Engineer: What surface does the binder cover on our target, the DUF3108 domain-containing protein from an unclassified Pseudorhodobacter?

Analyst: A largely hydrophobic stretch of strands and adjoining loops. The structures and binding effects here are all computed, and none of these binders has been made or assayed.

Engineer: The target sequence is MLERAALLLVLAASPAAAEQSYTVFLGGHQLGTLRYDPGATTELRSTFDGTPLGVFDGGYAGRSRQTGGQAARYEGKSSAKRKSRAVEIATDRAGQVVEVTITPERDRTALSNVAEVPKGVLNPVAGFGRLVSGSTCPEAFKLYDGRRVIAVSPGKSSIDGTVTTCWMDYRVILGPGHLSPLYIKSIDIKMVFDSSKAKTGPQEFTLRSGVFEVAFRRD

The starting binder, a helical minibinder, is DRERERRRIARDIAREMRRKYREYRRRGDDEDDEFVDRFERLLEKDPEKGVRAYIKYIFEIYRYFFVDV

Folding the sequences together gives this model.
Amino acid sequence: MLERAALLLVLAASPAAAEQSYTVFLGGHQLGTLRYDPGATTELRSTFDGTPLGVFDGGYAGRSRQTGGQAARYEGKSSAKRKSRAVEIATDRAGQVVEVTITPERDRTALSNVAEVPKGVLNPVAGFGRLVSGSTCPEAFKLYDGRRVIAVSPGKSSIDGTVTTCWMDYRVILGPGHLSPLYIKSIDIKMVFDSSKAKTGPQEFTLRSGVFEVAFRRD
Amino acid sequence: DRERERRRIARDIAREMRRKYREYRRRGDDEDDEFVDRFERLLEKDPEKGVRAYIKYIFEIYRYFFVDV
Repeated sequence: MLERAALLLVLAASPAAAEQSYTVFLGGHQLGTLRYDPGATTELRSTFDGTPLGVFDGGYAGRSRQTGGQAARYEGKSSAKRKSRAVEIATDRAGQVVEVTITPERDRTALSNVAEVPKGVLNPVAGFGRLVSGSTCPEAFKLYDGRRVIAVSPGKSSIDGTVTTCWMDYRVILGPGHLSPLYIKSIDIKMVFDSSKAKTGPQEFTLRSGVFEVAFRRD
Repeated sequence: DRERERRRIARDIAREMRRKYREYRRRGDDEDDEFVDRFERLLEKDPEKGVRAYIKYIFEIYRYFFVDV
């Protein structure tokens, strides 16, 4: 009896992260969607489509497959009217990036040379998972997209009842800094967690640079 | 009807953006104040153009987050 109960408890204690779905908003107006689907291969898809006034569309699709230790393989594809990019990144068991392929080739940077990349960086899909897989403010980490390294770190936080609000700083620390031509100097991520909800991950996160904000609200 | 609906959407979004402008000023961060002021004036004079510009800017923030250009 006790041996069977203990075995069942061990098996039940290995929860899989649940899929998350968000709608992208500017105020009350829908701009697109985001879907995060963790698993043996973790997938992240987002679209910026159906925008008001017909201004713009585009999308991103990424995959990350862990293969033991810190070893992982990443594929990312993004597109918009004027540009598309495909990135592949391989990381070994020790957390060192060992392969980077970028299409088109002209999109490589000095940080696309693996010798320049610090150990222990997360690919973009794994980094997104670090932001949204817990129930409270994420710990700091570094993200590598094949072209640059970004430091993601916690700032201010507050708790009001069951609601935890976290501000994260998202800053390029190696490689090309701002996205030209808009000269974005920094980006903040406001994350809102609610422990009264059964779902893991934030109920909302908002990307902010200065006066400009875009919200992702959990479906 | 489509023209009227488009103007309504632009005014709604412009109102939201002007609210965010006031929040930004309360934070005391006055970096790029001239850029923000010119943008605020555009929202007032021509909401549709202002909103289009804002949407382009937030799309670039979205791409910055996903590290695409």

Take Y54W with Y64F. In the binder's third helix, Tyr54 hydrogen-bonds to the backbone of the target's Val211 and Glu213, while Tyr64 lies against its Arg148, Tyr170 and Ile187.

Analyst: The mutant ranks far lower than the start and has no reliable pose. Tryptophan may not fit Tyr54's site, and both mutations remove a hydroxyl, but either could be responsible.

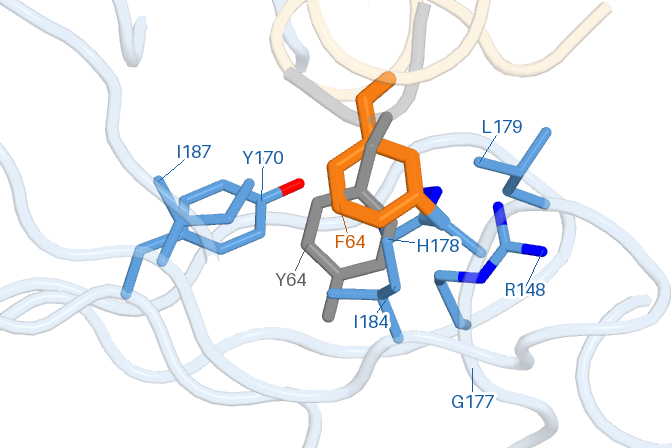
Y64F near the target's Arg148, Tyr170 and Ile187, with the old side chain gray, the new one orange and target residues blue. Only one of the repeated predictions is pictured each time, with dashes for its possible hydrogen bonds; some don't hold up in repeat predictions, and the text doesn't count them.

Engineer: What about R27K and F66Y? Binder Arg27, in the first helix, hydrogen-bonds to the target's Gly210 backbone; Phe66, in the third, touches its Leu34, Leu44, Ser46 and Tyr60.

Analyst: They are predicted to diminish binding. Lys27 holds no lasting contact, so charge alone seems insufficient. Tyr66 trades Ser46 and Tyr60 for Phe128, perhaps placing its hydroxyl in unsuitably oily surroundings.

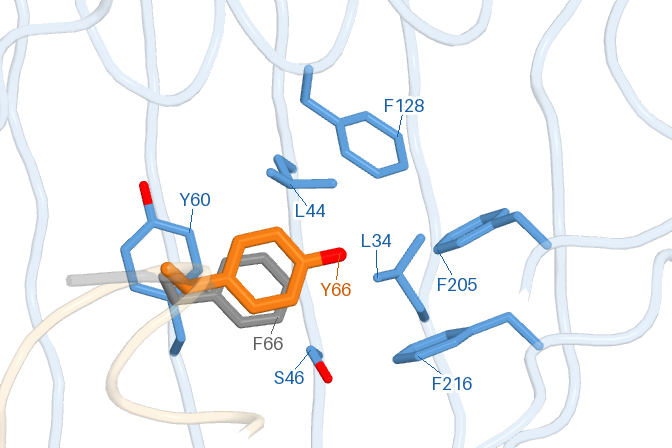
F66Y with the target's Leu34, Leu44 and Phe128.

Engineer: And I13M with R52Y? Ile13 rests on the target's Leu26, His29 and Pro52, and Arg52 on its Leu53 and Val55.

Analyst: The ranking is essentially unchanged, so the start stays. Met13 keeps the same partners, and Tyr52 lies on Val55 and Phe56. Both apparently supply comparable nonpolar surface.

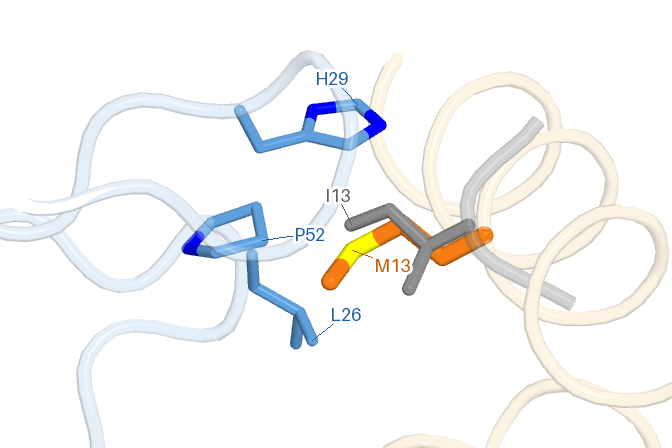
I13M with the target's Leu26, His29 and Pro52.

Engineer: Consider D32N, F39L, Y62L and V69L. Loop residue Asp32 has no stable partner, Phe39 touches the target's Phe212, Tyr62 hydrogen-bonds to its Ser46, and terminal Val69 grazes its Arg85.

Analyst: This mutant ranks higher, and all four mutations carry forward. Leu62 gives up the hydrogen bonding and sits among Phe48, Val214 and Phe216, which plausibly suit a purely nonpolar side chain. Leu39 keeps Phe212, while Asn32 and Leu69 only brush the target. No single mutation can take the credit.

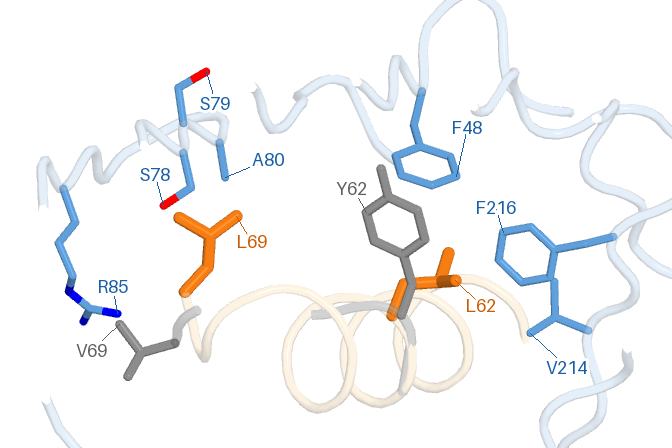
Y62L and V69L with the target's Phe48, Arg85, Val214 and Phe216.

Engineer: On that design, how about I9L, Y24L, I55W and D68W? Ile9 touches the target's His29, Tyr24 its Gly210 and Val211, and Ile55 its Leu26, Pro52 and Val55. Asp68's backbone hydrogen-bonds to its Arg85.

Analyst: They are predicted to destabilize the complex greatly. Leu9 loosens, Leu24 keeps its partners, and Trp68 moves to Tyr60. Trp55 reaches Leu31 and Phe56, and its bulk may displace the first helix, since binder Ile13 loses Leu26 and His29.

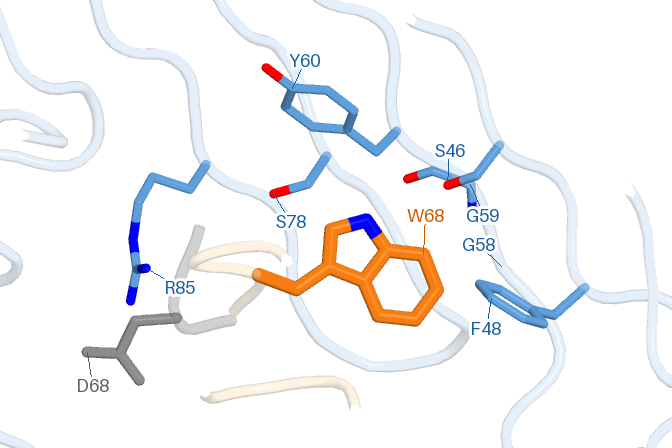
D68W with the target's Tyr60 and Arg85.

Engineer: Suppose I55W comes with I58Y instead. Ile58 sits against the target's Leu26, Phe212, Glu213 and Val214.

Analyst: That ranks far below the best design so far. Both rings find extra partners, including His29 for Trp55 and Gly27 for Tyr58, but binder Ile9 and Asp12 come off His29. Crowding under the first helix would fit both Trp55 mutants.

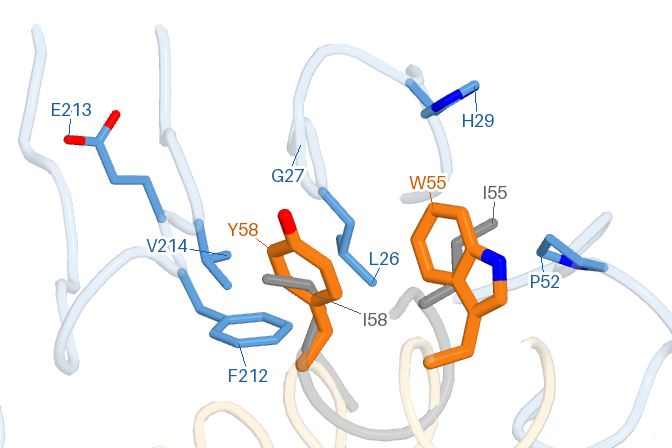
I58Y and I55W with the target's Leu26, His29 and Phe212.

Engineer: What of Y64Q and L69D? Tyr64 now nestles among the target's Tyr170, Val172, Ile184 and Ile187, and Leu69 skims its Ala80 and Arg85.

Analyst: They are predicted to diminish binding sharply. Asp69 forms salt bridges with Arg147 and Arg148, but Gln64 touches only His178. The new charge pairs probably cannot repay the loss of a well-packed ring.

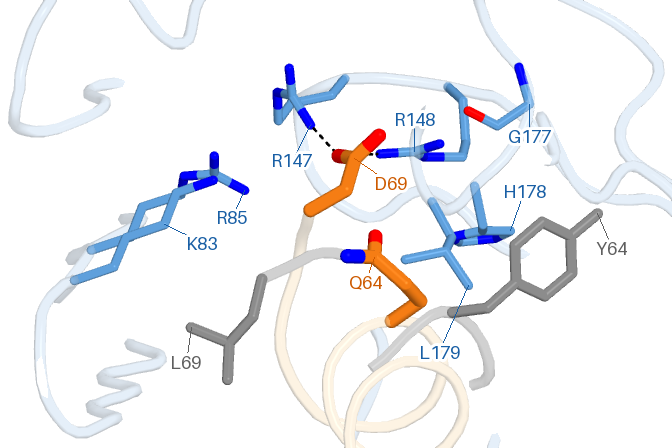
Y64Q and L69D with the target's Arg147, Arg148 and His178.

Engineer: Take R27Y, F35M, R52W and Y54V. Arg27 and Tyr54 still hold the target's backbone, Arg52 hydrogen-bonds to its Leu53 backbone, and second-helix Phe35 covers its Pro181, Leu182 and Phe212.

Analyst: The mutant ranks much lower. Tyr27 disengages, Met35 just grazes Leu182, Trp52 retains only Val55, and Val54 only Phe212. The lost backbone hydrogen bonds and thinner packing may both matter.

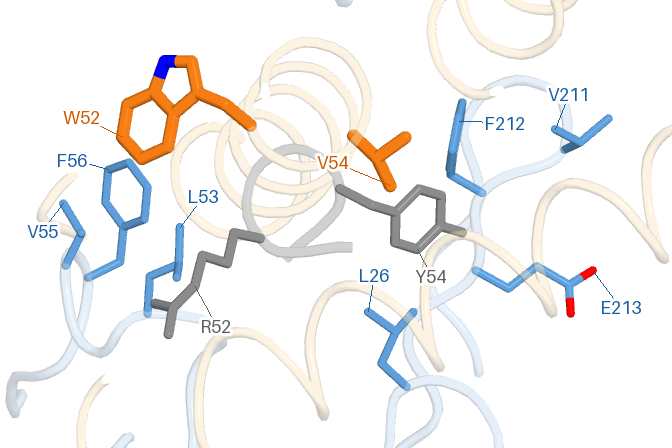
Y54V and R52W with the target's Val55, Val211, Phe212 and Glu213.

Engineer: How do I61F and D68L fare? Third-helix Ile61 touches the target's Ile187, Ser209 and Phe212; Asp68 has its backbone bond to Arg85.

Analyst: They are predicted to stabilize the complex, and both are kept. Phe61 extends to Ile184, Leu207 and Val214. Leu68 rests on Phe216, with its backbone hydrogen-bonded to Ser46. Added hydrophobic burial at either site could explain the gain.

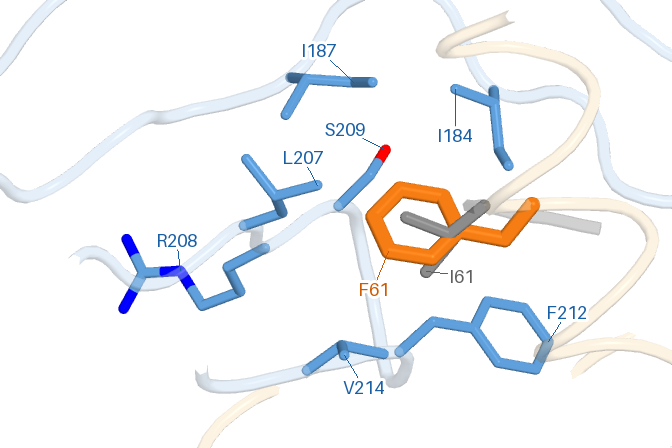
I61F with the target's Ile184, Ile187, Leu207 and Phe212.

Engineer: From there, I13L with E31P? Ile13 still meets the target's Leu26, His29 and Pro52, and binder Glu31, in a loop, forms a salt bridge with its Lys185.

Analyst: This ranks far lower. Leu13 loses Leu26, Pro31 has no lasting partner, and binder Arg27 and Asn32 lose hydrogen bonds to the target's backbone. Proline may distort the loop, though leucine's different branching could contribute.

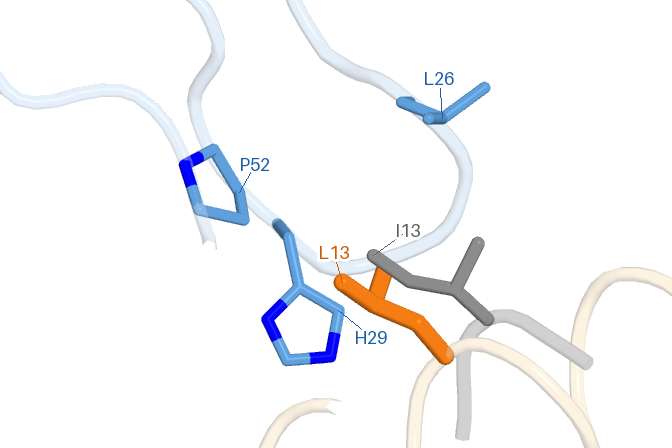
I13L with the target's Leu26, His29 and Pro52.

Engineer: And Y54T with R63L? Tyr54 lies on the target's Leu26, Val211 and Phe212, bonding to Val211's backbone. Third-helix Arg63 sits near the like-charged Lys83.

Analyst: The pair is predicted to destabilize the complex severely, leaving no trustworthy pose. Threonine is probably too short to do tyrosine's job. Every Tyr54 replacement has fared badly, though always alongside other mutations.

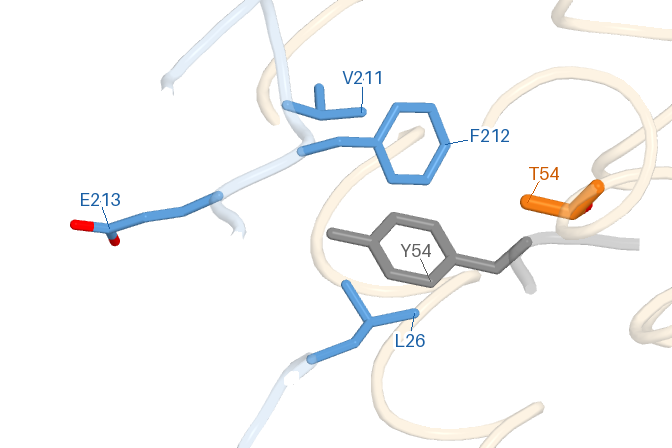
Y54T with the target's Leu26, Val211, Phe212 and Glu213.

Engineer: What about E31D and F59M? Binder Glu31 pairs with Lys185, and Phe59 contacts the target's Leu31, Phe48, Thr51 and Phe56.

Analyst: The mutant ranks about level and is not adopted. Met59 keeps both phenylalanines, which may suffice. Asp31 drops the salt bridge, suggesting that its loss alone does not explain the proline mutant.

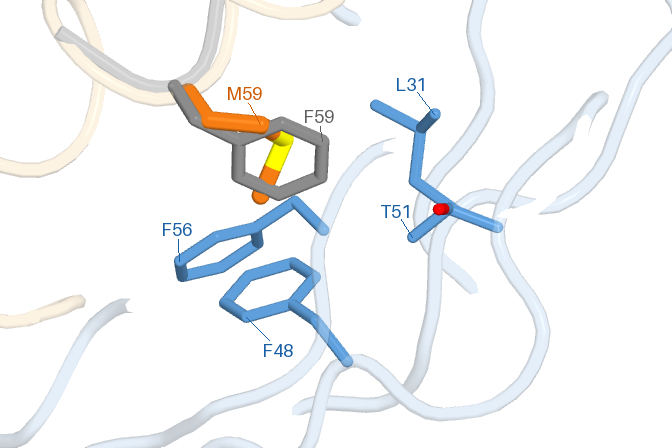
F59M with the target's Leu31, Phe48, Thr51 and Phe56.

Engineer: Consider R27L and F66L. Arg27 bonds to the target's Gly210 backbone, near its Arg208, and Phe66 now touches its Pro124.

Analyst: They are predicted to diminish binding. Leu66 adds Phe128 and Leu143, but Leu27 disengages, as lysine and tyrosine did. Arginine's hydrogen bond may outweigh the repulsion from Arg208.

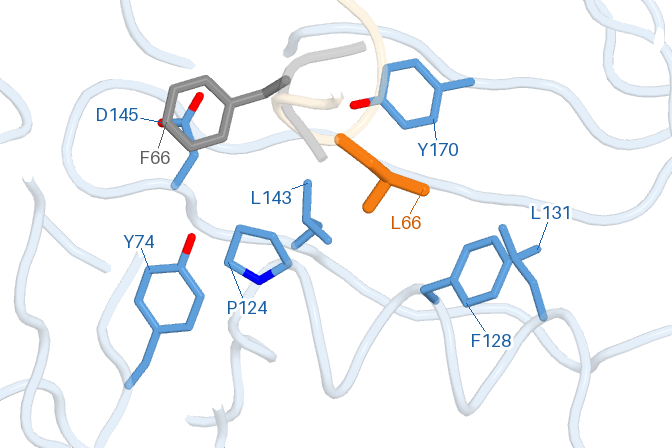
F66L with the target's Pro124, Phe128 and Leu143.

Engineer: How about I9V and E23Q, in the first helix? Ile9 lies on the target's His29 and Leu53, and Glu23 brushes its Arg208.

Analyst: The mutant ranks lower. Val9 hardly reaches either partner, and Gln23 makes no stable contact. Reduced packing or the lost negative charge near Arg208 may loosen this helix.

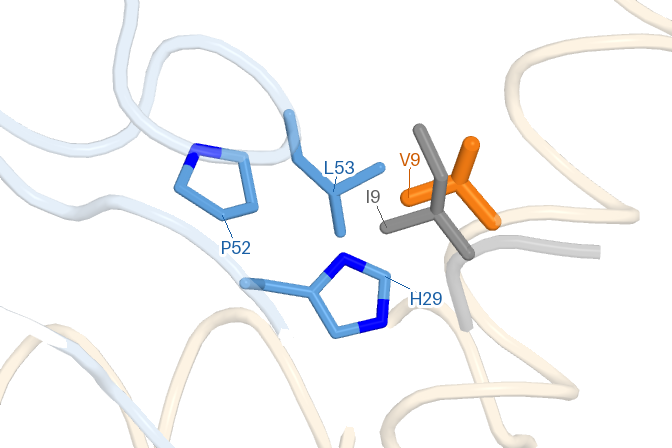
I9V with the target's His29, Pro52 and Leu53.

Engineer: And F35Y with L68M? Phe35 covers the target's Pro181, Leu182 and Phe212, while Leu68 meets its Phe216 and Ser46.

Analyst: These are predicted to destabilize the complex. Tyr35 gains a hydrogen bond to Pro181's backbone but leaves Phe212, and Met68 finds no settled partner. The new bond apparently does not offset the lost packing.

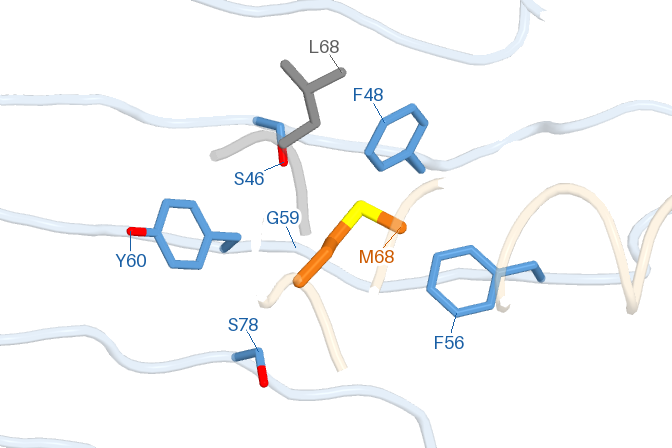
L68M with the target's Ser46 and Phe48, the old binder laid onto the new pose.

Engineer: What of K20G and R63G? Lys20 forms a salt bridge with the target's Glu213, and Arg63 remains near its Lys83.

Analyst: The mutant ranks far lower, with no dependable pose. The salt bridge is necessarily gone, and glycine tends to weaken helices. Arg63 was replaced in another mutant without a clear pose, so it may matter in ways its contacts don't explain.

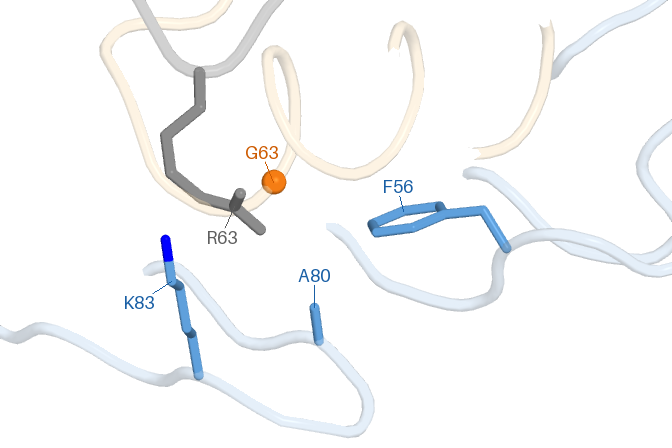
R63G with the target's Phe56, Ala80 and Lys83, the mutant laid onto the earlier design's pose.

Engineer: Take E16Y and F61L. First-helix Glu16 touches the target's Gly27, and Phe61 spans its Ile184, Ile187, Leu207, Phe212 and Val214.

Analyst: They are predicted to boost binding, and both are kept. Tyr16 lies on Leu26 and Gly27 and hydrogen-bonds to Glu213's backbone, plausibly anchoring the first helix. Leu61 retains Ile187, Leu207 and Phe212, so a ring seems unnecessary there, though the mutations' effects cannot be separated.

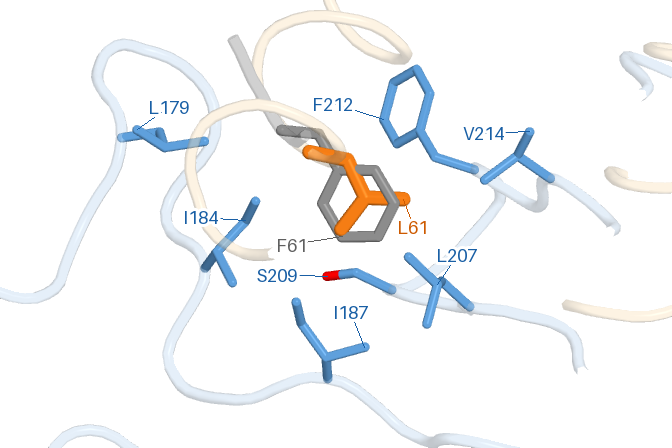
F61L with the target's Ile187, Leu207 and Phe212.

Engineer: Which design comes out best overall?

Analyst: That last mutant, which ranks far above the start and has a confidently predicted interface. It carries E16Y, D32N, F39L, I61L, Y62L, D68L and V69L.

Its sequence is DRERERRRIARDIARYMRRKYREYRRRGDDENDEFVDRLERLLEKDPEKGVRAYIKYIFELLRYFFVLL

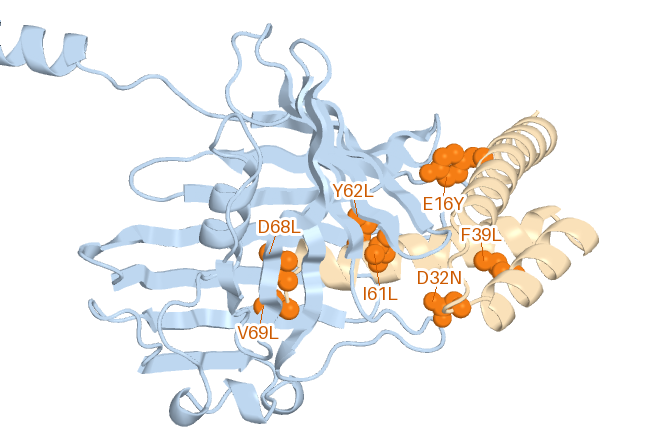
The final complex, with the target pale blue, the binder pale orange and side chains that differ from the start as orange spheres.

Engineer: So what does this target want from a binder?

Analyst: The predictions favor a hydrophobic third helix, with isoleucines at 55 and 58 against the target's Leu26, leucines at 61 and 62 against its Leu207 and Phe216, and phenylalanine or methionine at 59. Tyr64 and Phe65 cover its Tyr170 and Ile187, and Phe35 its Pro181 and Phe212. Ile9 and Ile13 hold the first helix against its His29.

They also favor side chains that hydrogen-bond to the target's backbone from Gly210 to Glu213, namely Tyr16, Arg27 and Tyr54, with Lys20 supplying a salt bridge. They disfavor large rings at 55 and 58, replacements for Tyr54, Tyr64 or Arg27, glycines at 20 and 63, and proline at 31. Because the mutations came in groups, each of these preferences remains an inference.